Engineer: Which surface does this 63-residue minibinder cover on its target, a bacterial dTTP/UTP pyrophosphatase?
Target: MMRLILASGSPRRVELLKTLADVFEVIPSDIEEVFNLDLPEIGDQVSDLAAQKALAVAQVQTDDCLVIGADTIVYLEQCVLGKPHHDSEAERMLKALSGQWHEVITGVALVRRHAGQFSQQLGHAVSRVKMRDITLAEITAYVQTKEPLDKAGAYAIQGGAGAFVEEIQGSYENIVGLPLDLLAKMLSADPA
Starting binder: MKISPKHIKKAVAFAKSKKGYFFRMWFELFPDLSAEELRELMRFVNSLSDEELEELEKKYENQ

Modelled complex:
């Protein structure tokens, strides 16, 4: 059996992958995350970073494996909202998202190591999310939970920010961090 | 605070650079704007074509 490895430490991605695969390893990539801005499309930039994460893990293995990389961004007015460094940044992000549509884009990469050779598949999924108007008190209370500090765009839809969401178009699992329908198709297409 | 011609000039220059890619860089450049004002400035400038950005840059070049 070929080893399946998730190159992410995200508990949310681990739980999501369990719905598709019975057995896999979790080996976080721990690379400096740098987008290739020479790629003109945002989806290609995100899937490329997912590929960098998967490749970094695959390169240090000694046997055949299939490595899943993922990267998730929140995208508002053509800018990436990364993870906030501190509470005041989280508040600024949530205020900017309040009352607005934004995109959540997750890139997914499969990197196969077979007989010392590497090959890859790339994909990405886009979901659109509408936040209702969020009061300053609600933002303050949510930021105080510290949940925003390790989340793109300062929020987790499965967490306290679920109450802020007015409407979703596209995959919910993509917003959580791993587009399961896309990933299942990519795994099925992988020729071994 | 209302968006001024100086804000627009800085935003146009910033949008043409790769540094305008991340939201953090926008709010660091414009510490005087609210999150809502900054979002609206981003919406305006980032929706412009390269040609529109160059025309706007010419409009404000002596500001």
């Amino acid at each position: 059996m070929m080893r399946l490895i998730l190159a992410s430490g995200s508990p949310r991605r681990v739980e999501l992958l369990k719905t598709l695969a019975d057995v896999f390893e979790v080996i976080p990539s721990d690379i400096e995350e740098v987008f290739n801005l020479d790629l003109p499309e945002i989806g290609d930039q995100v899937s490329d970073l997912a590929a960098q994460k998967a490749l970094a893990v695959a390169q240090v293995q000694t046997d055949d494996c299939l490595v899943i990389g993922a990267d998730t961004i929140v995208y508002l007015e053509q800018c990436v909202l990364g993870k906030p460094h501190h509470d005041s940044e989280a508040e600024r992000m949530l205020k900017a998202l309040s009352g607005q549509w934004h995109e959540v884009i997750t890139g997914v990469a499969l990197v196969r190591r077979h007989a010392g050779q590497f090959s890859q598949q790339l994909g990405h999924a886009v979901s659109r999310v509408k936040m209702r108007d969020i009061t300053l008190a609600e933002i303050t209370a949510y930021v105080q939970t510290k949940e925003p500090l390790d989340k793109a765009g300062a929020y987790a839809i499965q967490g306290g920010a679920g109450a802020f969401v007015e409407e979703i178009q596209g995959s919910y699992e993509n917003i959580v961090g791993l587009p399961l329908d896309l990933l299942a198709k990519m795994l099925s297409a992988d020729p071994a | 605070m209302k968006i001024s011609p100086k804000h627009i000039k800085k935003a146009v220059a910033f949008a043409k650079s790769k540094k305008g890619y991340f939201f953090r860089m926008w709010f660091e450049l414009f510490p005087d704007l609210s999150a809502e004002e900054l979002r609206e400035l981003m919406r305006f400038v980032n929706s412009l074509s390269d040609e529109e950005l160059e025309e706007l840059e010419k409009k404000y070049e002596n500001q």

Analyst: It covers the target's loop from Glu77 to Leu81, the helix carrying Glu89, Arg92 and Ala96, and a hydrophobic patch around Phe35 and Leu37. Every structure and binding effect here is computed, not measured.

Engineer: Binder Lys18 touches target Leu37 and pairs with Asp38, Leu33's backbone bonds to Arg92, Ala35 rests against Arg92, Lys95 and Ala96, and Arg43 bonds to Glu77 and Gln100. Would a K18L, L33M, A35E, R43N variant be preferred?

Analyst: No, the start is predicted to bind far better. The variant has no reliable placement. Losing two salt bridges may contribute, but no mutation is isolated.

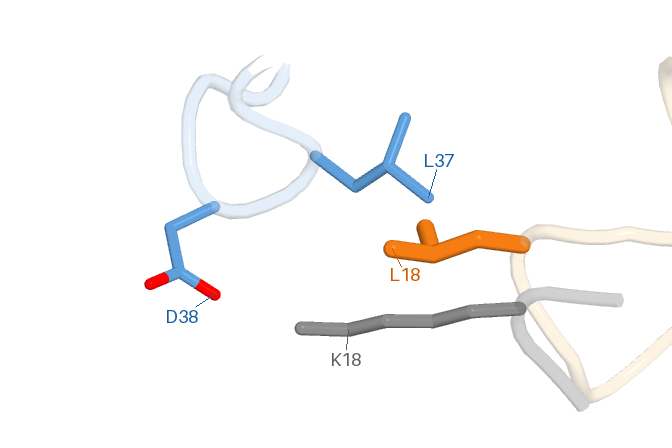
K18L, overlaid on the earlier pose, near target Leu37 and Asp38, with the old side chain gray, the new orange and target residues blue. Dashes in these pictures mark polar contacts in a single prediction; the text counts only contacts that most of the models share.

Engineer: Binder Gly20 grazes target Cys79, Phe27 lies against Glu89 and Arg92, and Arg39 contacts Leu76, Gln100 and Ala96's backbone. Are G20N, F27A, L33Y and R39Q together likely to strengthen binding?

Analyst: No, they probably weaken it greatly. The model finds no convincing arrangement, perhaps because two large contacting side chains shrink at once.

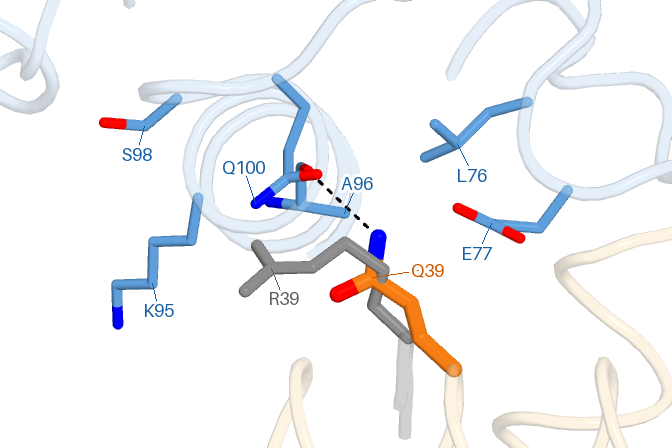
R39Q near target Leu76, Ala96 and Gln100.

Engineer: What happens with F27M alone, replacing that ring against target Glu89 and Arg92?

Analyst: Predicted binding increases, and this becomes the working design. Methionine keeps both contacts, although binder Arg24 stops resting on Glu89. A flexible chain may fit these long, charged side chains better than a rigid ring.

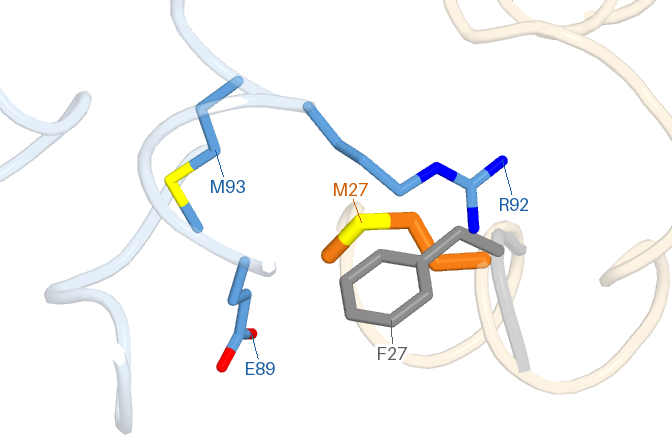
F27M beside target Glu89, Arg92 and Met93.

Engineer: Binder Tyr21, in a loop, touches target Phe35, Leu37 and Ile42, hydrogen-bonds to Gln45, and pairs backbones with Val80. Is Y21K a good or bad idea?

Analyst: Good: predicted affinity rises, so Lys21 is carried forward. It keeps Leu37, Val80 and both hydrogen bonds but loses Phe35 and Ile42. The contacts don't explain the gain.

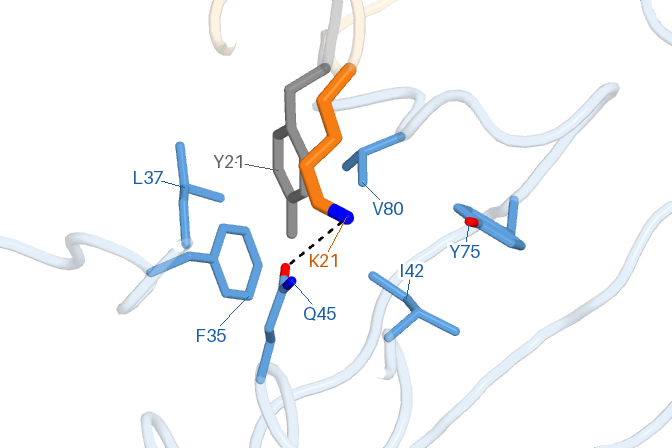
Y21K among target Phe35, Leu37, Ile42, Gln45 and Val80.

Engineer: Binder Phe23 pairs backbones with target Val80 and nestles against Leu81, Met93 and Ala96, while Glu36 skims Lys95. What is the expected effect of F23A, L33A, E36P and R43E?

Analyst: They are expected to diminish binding sharply, and no dependable pose emerges. Plausibly Ala23 leaves a hydrophobic gap and Glu43 repels target Glu77, but the effects can't be separated.

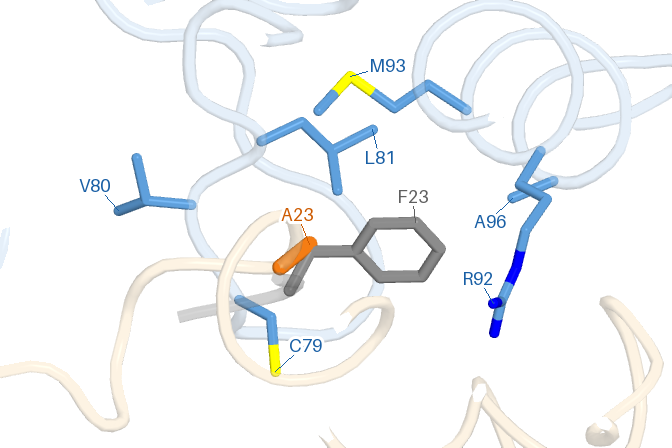
F23A near target Val80, Leu81, Met93 and Ala96.

Engineer: Binder Arg43, on the third helix, makes a salt bridge to target Glu77 and a hydrogen bond to Gln100. Would R43K be preferred over the working design?

Analyst: No, neither is predicted to bind better, so arginine stays. Lysine still lies against Glu77 but makes neither bond, suggesting that those bonds add little here.

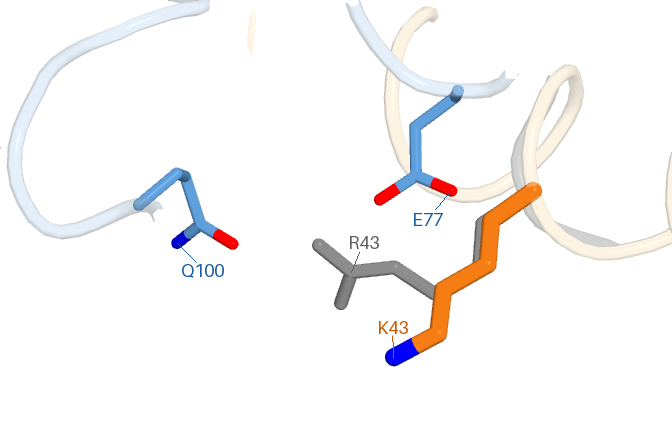
R43K beside target Glu77 and Gln100.

Engineer: Binder Asn46 hydrogen-bonds to target Glu77's backbone, and both touches Gln78 and bonds to it through its own backbone. Is N46L likely to strengthen binding?

Analyst: No, it probably weakens it. Leucine keeps the Gln78 contacts, but its side chain cannot hydrogen-bond, so Glu77's backbone loses a partner. That is the likely cost.

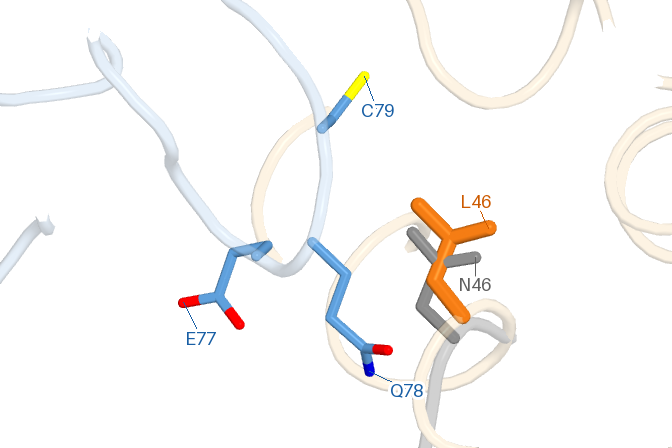
N46L beside target Glu77, Gln78 and Cys79.

Engineer: Binder Arg39 bonds to target Ala96's backbone and leans on Gln100. What happens with R39M?

Analyst: Computed binding decreases. Methionine touches Leu76, Glu77 and Ala96 but loses the hydrogen bond. Other contacts shift too: binder Trp26 leaves Cys79, and Glu28 approaches the like-charged Glu89. I infer that arginine's polar tip helps seat the helix.

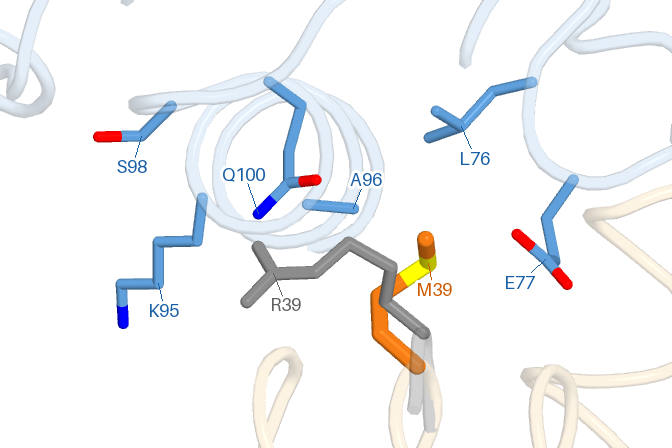
R39M among target Leu76, Glu77, Ala96 and Gln100.

Engineer: Binder Lys21 touches target Leu37 and Val80 and bonds to Gln45. Is K21A a good or bad idea?

Analyst: Neither, really. Predicted binding holds steady, and lysine stays. Alanine retains only the backbone bond to Val80, which suggests that this bond matters more than lysine's side-chain contacts.

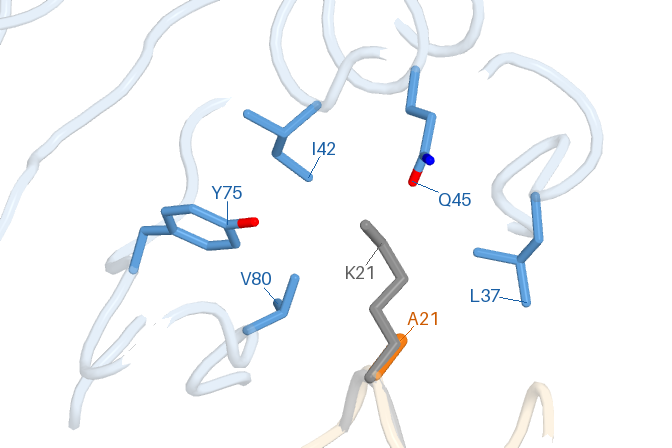
K21A near target Leu37, Gln45 and Val80.

Engineer: Binder Phe22 lies against target Phe35, Leu37 and Val80, and Lys18, Ala35 and Arg43 have their original partners. What should I expect from K18Y, F22L, A35E and R43N?

Analyst: Expect much weaker binding. Glu35 gains a salt bridge to target Arg92, but Tyr18 has no lasting contact, Leu22 only brushes Val80, and Asn43 scarcely reaches Glu77. The lost packing probably outweighs the new charge pair.

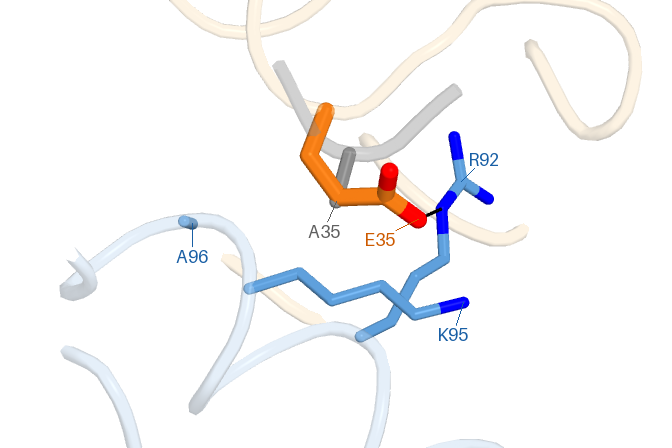
A35E beside target Arg92, Lys95 and Ala96.

Engineer: Binder Leu38, on the third helix, hardly meets target Arg92. Would L38Y be preferred?

Analyst: No, the working design is predicted to bind far better. Tyrosine presses against Arg92 and hydrogen-bonds to it, yet binder Phe22 loses Val80. The larger ring may disturb the binder's own packing or seating, despite the added contacts.

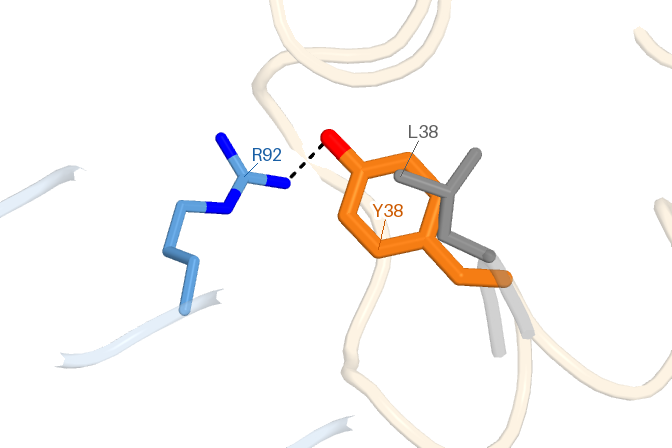
L38Y next to target Arg92.

Engineer: Binder Gly20 and Phe30 graze target Cys79 and Arg92 respectively, Leu33's backbone bonds to Arg92, and Ala35 sits against the target helix. Are G20N, F30Y, L33D and A35G likely to strengthen binding?

Analyst: No, they probably weaken it severely. Tyr30 and Asp33 both bond to Arg92 through their backbones, Asn20 still grazes Cys79, Gly35 loosens against the helix, and binder Lys18 loses Leu37. Replacing the loop's glycine or leucine might strain the fold, but the contacts identify no clear cause.

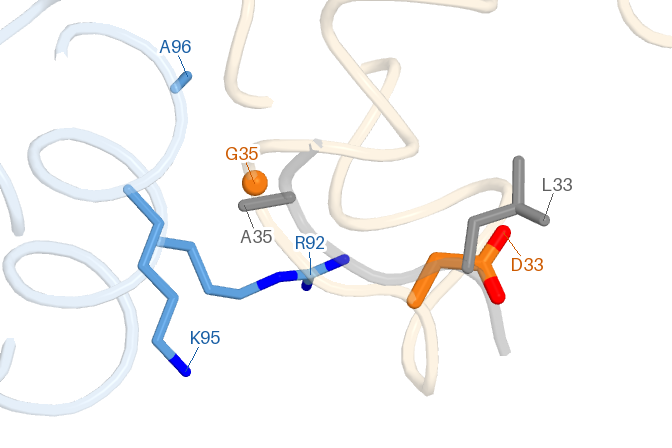
A35G and L33D near target Arg92, Lys95 and Ala96.

Engineer: Binder Ser47 and Asp50 have no persistent target contact, while Phe30 and Ala35 sit as just described. What happens with F30L, A35G, S47P and D50K?

Analyst: Predicted binding increases, and all four enter the working design. Leu30's backbone bonds to target Arg92, Gly35 only skims the helix, Pro47 brushes Gln78, and Lys50 stays clear. Binder Glu36 and Arg39 gain contacts with Lys95, while Asn46 loses its bond to Gln78. The third helix may settle more favorably, but no single mutation can take credit. A35G also appears in the previous variant, so it doesn't decide the outcome alone.

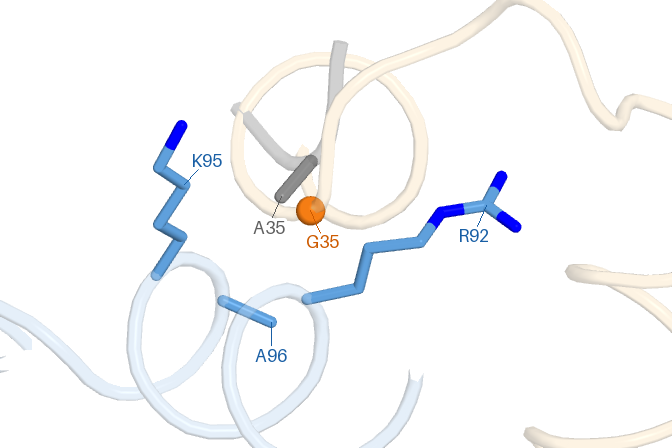
A35G beside target Arg92, Lys95 and Ala96.

Engineer: Binder Pro31, in a loop, makes only glancing contact with target Arg92. Is P31L a good or bad idea?

Analyst: Bad: predicted binding drops steeply, and the binder can't be placed with confidence. Proline's rigidity may shape the loop so that the backbones of neighboring Leu30 and Leu33 can bond to Arg92.

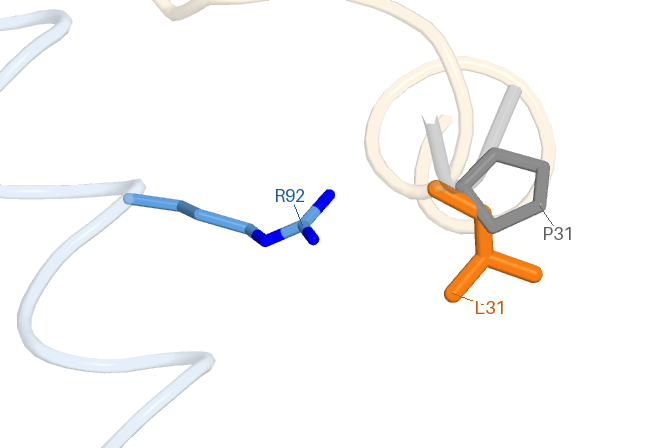
P31L near target Arg92.

Engineer: Binder Lys21 still contacts target Leu37, Gln45 and Val80. What is the expected effect of K21F?

Analyst: It is expected to have essentially none, so lysine stays. Phenylalanine reaches Phe35 and Ile42, loses the Gln45 bond and keeps the backbone pairing with Val80. As with alanine, that pairing seems to be what counts, though tyrosine's poorer showing remains unexplained.

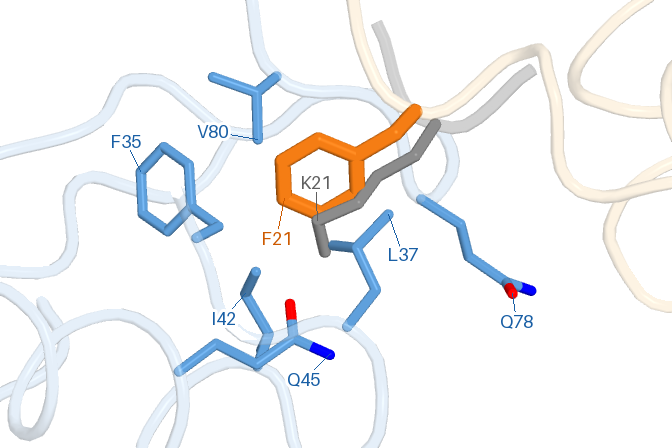
K21F among target Phe35, Leu37, Ile42, Gln45 and Val80.

Engineer: Which design is best overall?

Analyst: The one carrying Y21K, F27M, F30L, A35G, S47P and D50K. It is predicted to bind far better than the start, with a confidently modelled interface.
Final binder: MKISPKHIKKAVAFAKSKKGKFFRMWMELLPDLSGEELRELMRFVNPLSKEELEELEKKYENQ

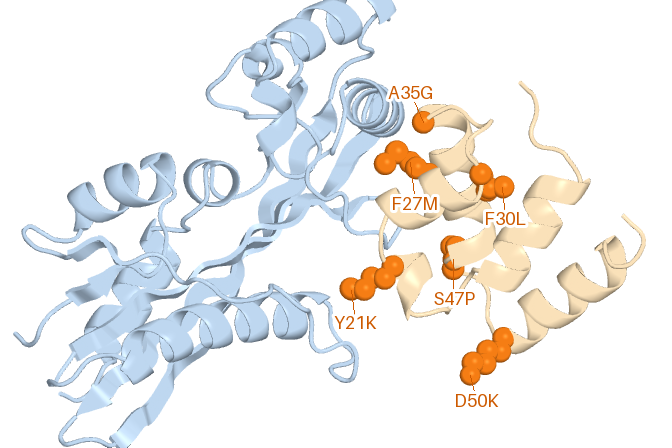
The final complex, with the target pale blue, the binder pale orange and side chains that differ from the start as orange spheres.

Engineer: So what does this target want from a binder?

Analyst: The predictions favor backbone hydrogen bonds from binder positions 21 and 23 to target Val80, and from 27, 30 and 33 to Arg92, with Pro31 retained in that loop. Binder Phe22 and Phe23 cover hydrophobic target surface and look worth keeping, though each is only changed alongside other mutations. Position 27 prefers methionine to phenylalanine.

On the binder's third helix, they favor side chains that hydrogen-bond to the target's backbone: Arg39 to Lys95, Ala96 and Ser98, and Asn46 to Glu77. Position 43 accepts arginine or lysine, and position 21 accepts lysine, alanine or phenylalanine. The predictions argue against tyrosine at 21 or 38, leucine at 31, and nonpolar replacements at 39 or 46.